Q: The target is isopentenyl-diphosphate Delta-isomerase from Bacteroidota, possibly just one domain of it: MKRKKLDENLIPLIGKEKQIIGFEKKEKIHIKGLLHSAVSVFIFNIEKNLMLQKRSSKKYHSSLLWTNTCCSHPRKNESVLKAAHRCLIEEMGFDCFLEQKFSFIYHEYLSNGLIENELDHVFVGYYEKSPVINFKEVDNWKWISLNELIKNIHICPNSYTIWFKIIIKNYLSQLKCIEI

The starting design is a 70-residue minibinder: NIEEDLQKLAEEMYKKYGKYPDERTAKVDIYSELFKILKKYGYNFENENEPKDFRRYKREVYRLLRELQQ

In silico complex, binder last:
């Protein structure tokens, strides 16, 4: 575990045609706002409730905020599909079939002066059991209906990550288009 | 082999749900069990073409289930 944290984690940088043009360290990416690749996973159950995570207090940014099931960055030589499965396993302790539904670019300032500028690849899957969260990465989890989520975001928007709010506001219909 | 496992899955779904399943519940079960079957046959979902195989086998399971329901 500690030996892998001593290795540089290089994240793919994205060019204007969404192609990989290089790799860079997480800190520099977020300080300079470099466009980079990311994955977001949304897990639903039979009731169409969404599995949320609450980010650990130890996260580099957006700590203790509620968000979609899990998020990560692809590593060098890792497909976005593999990265989505990897983060699901590592953070939430399970795996399932994942289908990419869409991708989008967003550029936003984070509360601590850092910048997210991401091509985010959005995956959806189904799972009925409770996750086994990795407390190093995840503080808590819950199921929530989309209707209740929308209400809670309006009431207490500062409890949710900015990318999650963007997705729910602008791409909700695309999340609902999944066919089992 | 995989064809036998798909047939067994369809038979299990038919036994569990019969002719008038809660279609959504049966679909979620098929989704979950098919993923386990494909993992058994070496699918790691590292290759972005593997989701196409999952969708193809899912359709086959539905076809087999519909045959049992007739």
């Amino acid at each position: 575990m500690k030996r892998k944290k001593l290795d540089e984690n290089l994240i793919p940088l994205i060019g204007k045609e969404k192609q990989i043009i290089g790799f860079e360290k997480k800190e520099k990416i977020h300080i300079k706002g470099l466009l980079h690749s990311a994955v977001s996973v949304f897990i639903f159950n039979i009731e169409k409730n969404l599995m949320l995570q609450k980010r650990s207090s130890k996260k580099y940014h957006s700590s203790l905020l509620w968000t979609n099931t899990c998020c990560s960055h692809p590593r060098k030589n890792e497909s976005v599909l593999k990265a989505a499965h990897r983060c699901l396993i590592e953070e939430m302790g399970f795996d399932c079939f994942l289908e990419q539904k869409f991708s989008f670019i967003y550029h936003e300032y984070l509360s601590n002066g850092l910048i997210e500028n991401e091509l985010d690849h959005v995956f959806v899957g189904y799972y009925e059991k409770s996750p086994v969260i990795n407390f190093k990465e995840v503080d808590n989890w819950k199921w929530i209906s989309l209707n209740e989520l929308i209400k809670n975001i309006h009431i207490c928007p500062n409890s949710y990550t900015i990318w999650f709010k963007i997705i729910i506001k602008n791409y909700l219909s695309q999340l609902k288009c999944i066919e089992i | 082999n995989i064809e036998e496992d798909l047939q067994k899955l369809a038979e299990e779904m038919y036994k569990k749900y019969g002719k008038y399943p809660d279609e959504r519940t049966a679909k979620v079960d098929i989704y979950s069990e098919l993923f386990k079957i494909l993992k058994k046959y070496g699918y790691n979902f590292e290759n972005e073409n593997e989701p196409k195989d999952f969708r193809r086998y899912k359709r086959e399971v539905y076809r087999l289930l519909r045959e049992l329901q007739q």

How does it sit?

A: Every structure and binding change here is a computational prediction, not an observation. The binder uses its second and third helices and the loop between them. Its Y31, F35, F45, P51 and F54 gather around the target's F97, while R24, T25 and V28 rest against the target's I46. Binder K39, E46 and R55 form salt bridges with target D95, K82 and E99, respectively.

Q: How does a design with R24P and P51T fare against the start?

A: It is predicted to fare better, and becomes the best design so far. In helix 2, P24 keeps the contact with target I46 but gives up arginine's hydrogen bond to that backbone and its closeness to target K48. In helix 3, T51 still touches target F97 but leaves L81. Relieving the repulsion between R24 and K48 may help, though neither change is tried alone.

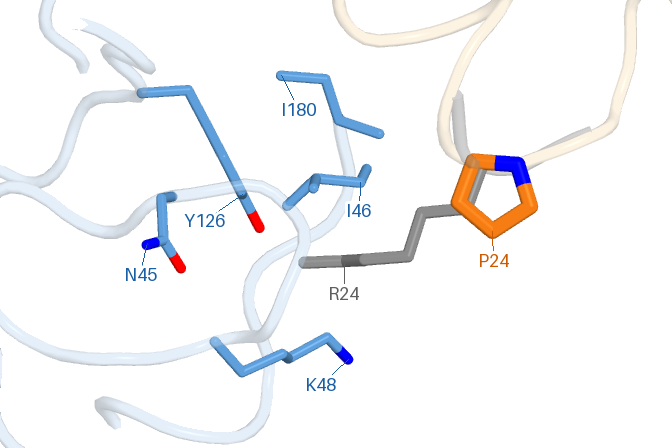
R24P, with the old side chain in gray, the new one in orange, and target residues including I46 and K48 in blue. These views use one predicted model apiece and draw its polar contacts as dashes; only those that persist from model to model count as bonds in the text.

Q: Does adding K27H and F54Y cost affinity?

A: Yes, the predicted loss is large. H27 in helix 2 still meets target I180, and Y54 in helix 3 still meets target F97, but the binder's Y31 loses F97. The added hydroxyl might disturb that nonpolar cluster, though the contacts hardly explain so large a drop.

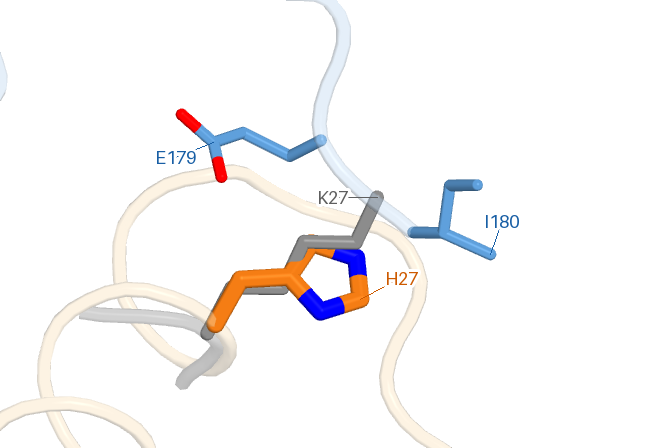
K27H beside target E179 and I180.

Q: Will the target be bound less tightly after F35Q and R55K?

A: Yes, much less tightly, by prediction. F35 in helix 2 lay against target H85, D95, C96 and F97, and R55 paired with target E99. The variant cannot be placed reliably, so its contacts are unknown. Lysine keeps the charge, which makes trading a broad ring for a polar amide the likelier culprit.

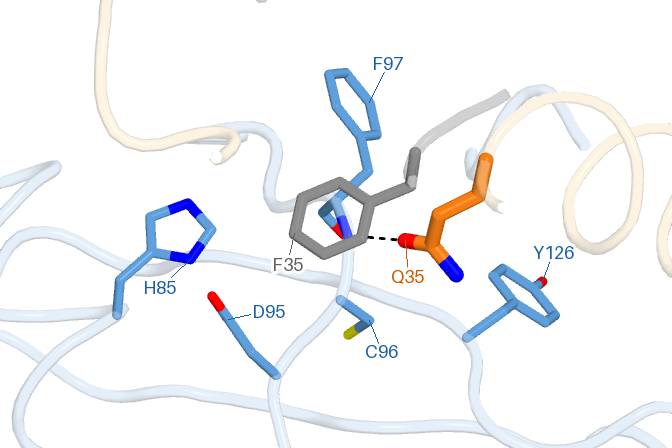
F35Q near target H85, D95, C96 and F97.

Q: Which way does binding move with V28F and F54Y?

A: Downward, in the model. Binder V28 touched target I46, E128 and I180, and the larger ring adds N45, Y126 and Y127. Y54 stays on target F97, but binder Y31 loses both F97 and I180. A wider reach at one position may come at a neighbor's expense.

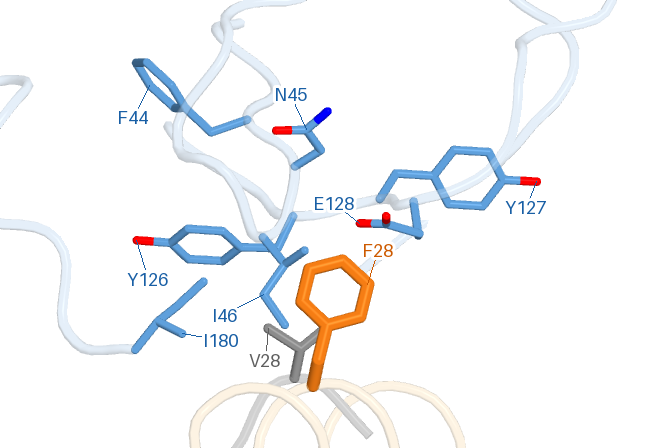
V28F among target N45, I46, Y126, Y127, E128 and I180.

Q: How does the design with F45T and R55V compare with the best so far?

A: It is predicted to fare far worse. The binder's loop residue F45 lay against target H85 and F97. Threonine offers much less nonpolar surface, and valine cannot replace R55's salt bridge to target E99. Either could matter, and no dependable pose emerges to tell them apart.

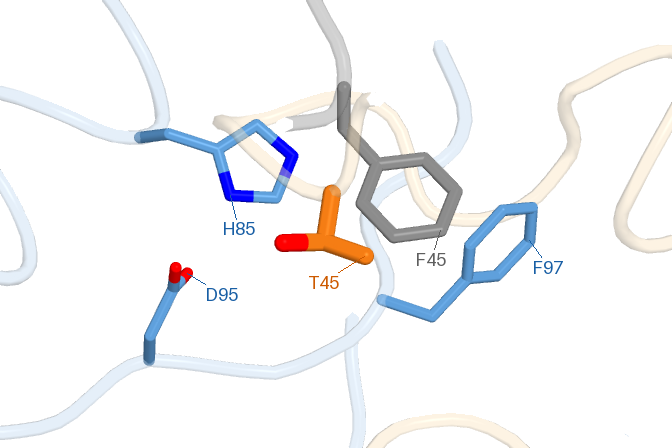
F45T, laid onto the earlier design's pose, near target H85 and F97.

Q: Is affinity lost with Y31H and F54G?

A: Yes, a great deal is expected to go. Binder Y31 and F54 both touched target F97, and Y31 also reached I180. Histidine is smaller and more polar, while glycine removes a side chain and tends to destabilize helices. The binder's position becomes uncertain, plausibly because F97 loses its cover.

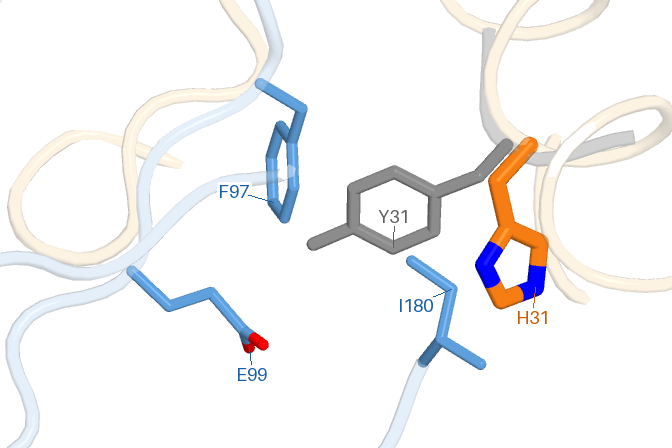
Y31H, laid onto the earlier design's pose, near target F97, E99 and I180.

Q: Is the target held less tightly after K27L and Y31D?

A: Yes, the computed grip is far weaker. Binder K27 touched target I180, and Y31 touched both I180 and F97. Neither replacement keeps a consistent contact. Aspartate is short and charged, probably a poor match for nonpolar partners with the target's acidic E99 nearby.

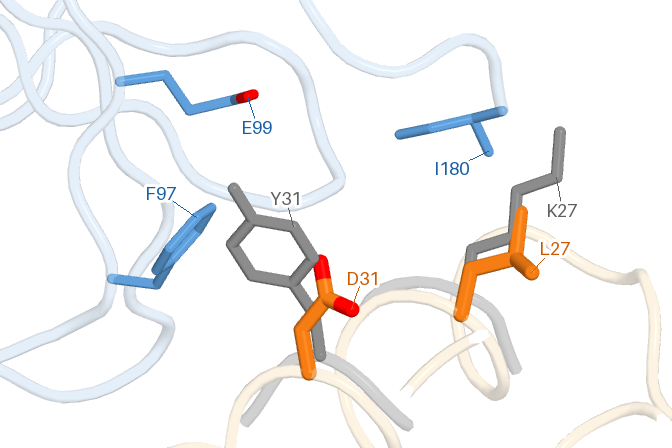
Y31D and K27L with target F97, E99 and I180.

Q: In which direction do F35L and R55K take binding?

A: Sharply downward, according to the prediction, and the pose is unresolved. Lysine could in principle still pair with target E99. Leucine stays hydrophobic but lacks the flat ring that spanned target H85 and D95 through F97, so shape may count at binder position 35.

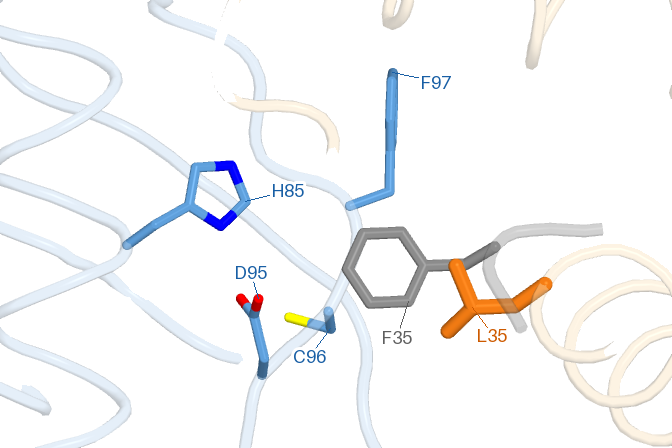
F35L near target H85, D95, C96 and F97.

Q: How do K27M and V28M fare?

A: Worse, as modelled. Binder M27 only grazes target I180, which lysine rested against. M28 keeps target I46 and E128 and trades I180 for Y126, while binder K58 picks up I180. This reshuffling offers no clear reason for the decline.

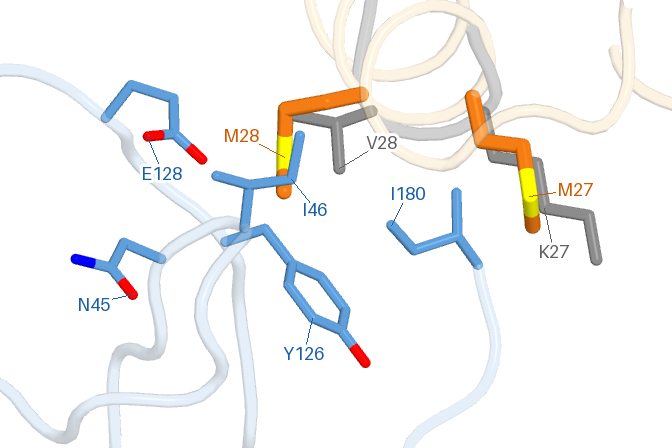
V28M and K27M near target I46, Y126, E128 and I180.

Q: Does the design with P24Y and R55K lose affinity?

A: No, it is predicted to gain affinity, and it becomes the best design so far. Where proline touched only target I46, Y24 also lies against K48, Y126 and I178 and hydrogen-bonds to the backbone of target N45. K55 preserves the salt bridge with target E99.

The neighbors adjust too. Binder K27 hydrogen-bonds to target Y126, despite nearing the like-charged K101, and binder E23 gains target I180 as K27 and Y31 leave it. Binder V28 loses target E128. Tyrosine's broad, uncharged ring is the likeliest source of the gain, though the changes come together. Lysine's success here also strengthens the suspicion that F35Q and F35L drove those earlier losses.

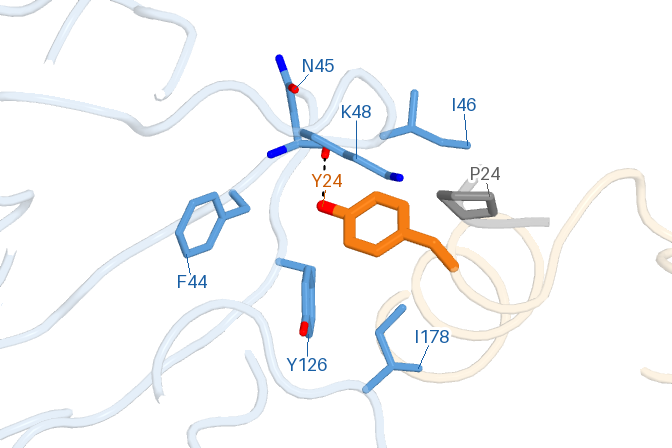
P24Y, with the old binder laid onto the new pose, among target N45, I46, K48, Y126 and I178.

Q: Will binding be looser after Y31K and T51S?

A: Yes, far looser in the prediction. In the best design so far, Y31 touches target F97 and Y126 and hydrogen-bonds to E99. K31 forms a salt bridge with E99 and a hydrogen bond to the backbone of target E179, but loses both rings. S51 keeps threonine's contact with F97. Binder E23 loses target I180, and K27 shifts there from Y126. New polar links apparently cannot replace the aromatic contacts.

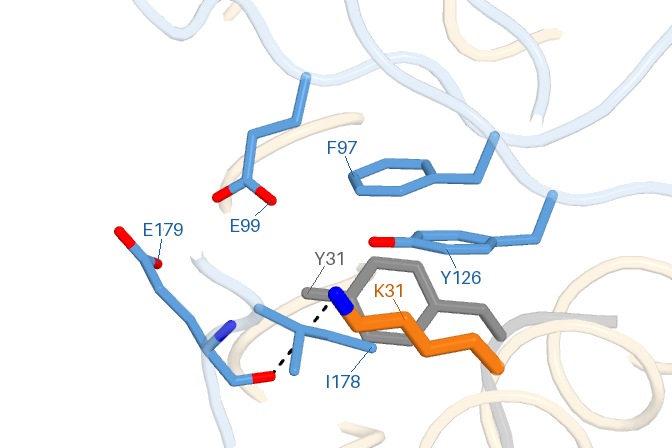
Y31K with target F97, E99, Y126 and E179.

Q: Where does binding go with Y24M and F54Y?

A: Steeply down, the model says. M24 touches target I178 and I180, giving up I46, K48, Y126 and the hydrogen bond to N45. Y54 stays on target F97. Binder F35 gains target H85 and K39 pairs with D95, but binder E23 and K27 lose their partners. This fits an anchoring role for Y24, though F54Y accompanies a loss each time it appears.

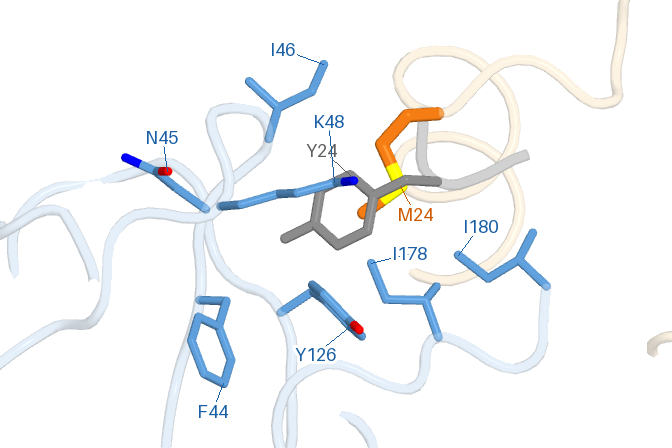
Y24M near target N45, I46, K48, Y126, I178 and I180.

Q: How does a design carrying N47K and F54I fare?

A: Far worse, by prediction. The binder's loop residue N47 only brushed target L81, and lysine finds no lasting partner. I54 still touches target F97, joined by binder L34 and L38, while E23 and K27 again lose their contacts. Replacing a ring with a branched side chain may change how the helices settle around F97.

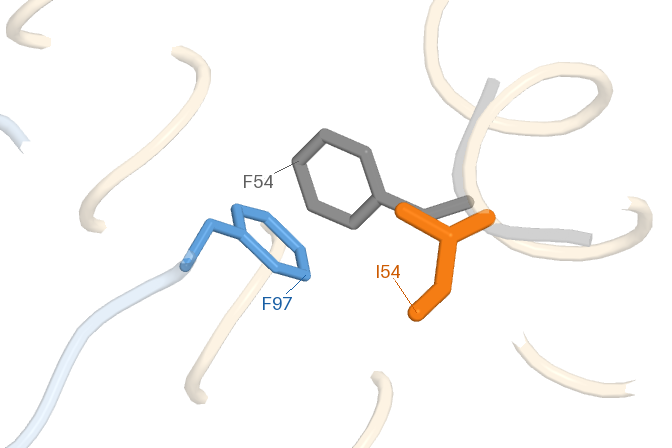
F54I beside target F97.

Q: Do Y31F and K55E reduce affinity?

A: Yes, the computed reduction is large. Without the hydroxyl, F31 cannot hydrogen-bond to target E99, and it leaves F97 to touch Y126 and I178. E55 turns a salt bridge into a like-charge encounter with E99, so both links to that glutamate go, a plausible cause. Binder F35 gains target H85, K27 moves from Y126 to I180, and E23 loses I180.

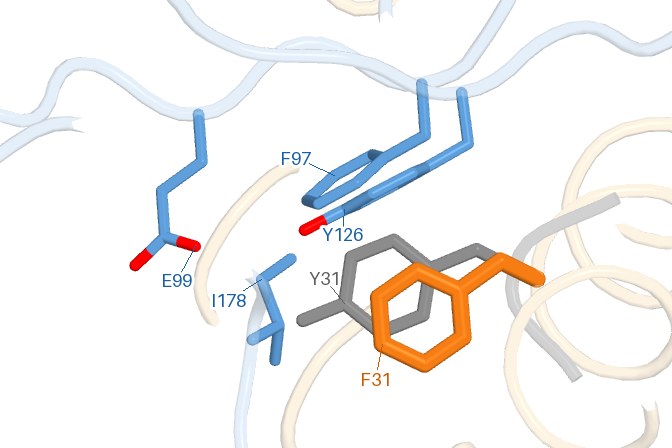
Y31F with target F97, E99, Y126 and I178.

Q: Is the target bound less tightly with F35N and F45V?

A: Yes, it is expected to be bound far less tightly, with no trustworthy pose. Both binder rings touched target F97, and F35 also covered D95 and C96. A polar asparagine and a small valine probably leave that patch poorly covered.

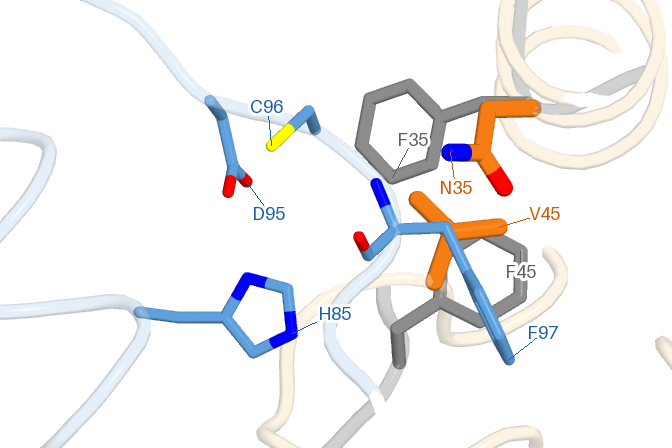
F35N and F45V, laid onto the earlier design's pose, near target D95, C96 and F97.

Q: Which way do V28I and Y62V move binding?

A: Downward, as predicted. Binder V28 touched target I46 and Y126, whereas I28 keeps only Y126. In helix 3, V62 no longer holds target I180 as tyrosine did. Binder K27 and K58 take up I180, but E23 leaves it and K27 loses its hydrogen bond to Y126. Extra bulk at 28 or shorter reach at 62 could be responsible.

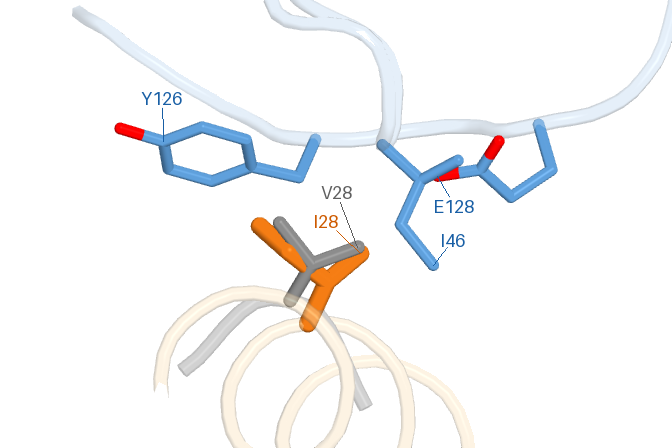
V28I near target I46, Y126 and E128.

Q: Which design is best overall?

A: The one carrying R24Y, P51T and R55K relative to the start. It is predicted to bind better, with a confidently modelled interface: NIEEDLQKLAEEMYKKYGKYPDEYTAKVDIYSELFKILKKYGYNFENENETKDFKRYKREVYRLLRELQQ

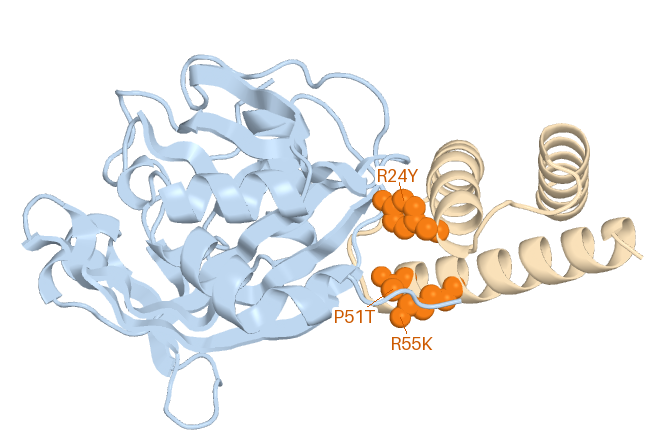
The final complex, with the target in pale blue, the binder in pale orange, and side chains that differ from the start as orange spheres.

Q: What does this target want from a binder?

A: Since the changes come in pairs, single-position preferences are inferences. The predictions favor an aromatic cluster around target F97, built from binder Y31, F35, F45 and F54, with T51 alongside. They favor tyrosine at 24, covering target I46 and Y126 and hydrogen-bonding to the N45 backbone. Target E99 suits a positive side chain at binder position 55 and the hydroxyl of Y31. The best design also keeps a compact valine at 28, K27 bonded to target Y126, and Y62 against target I180.

The predictions argue against shrinking the cluster's rings or making them polar, even by a hydroxyl at 54, and against enlarging position 28 or placing an acid opposite E99.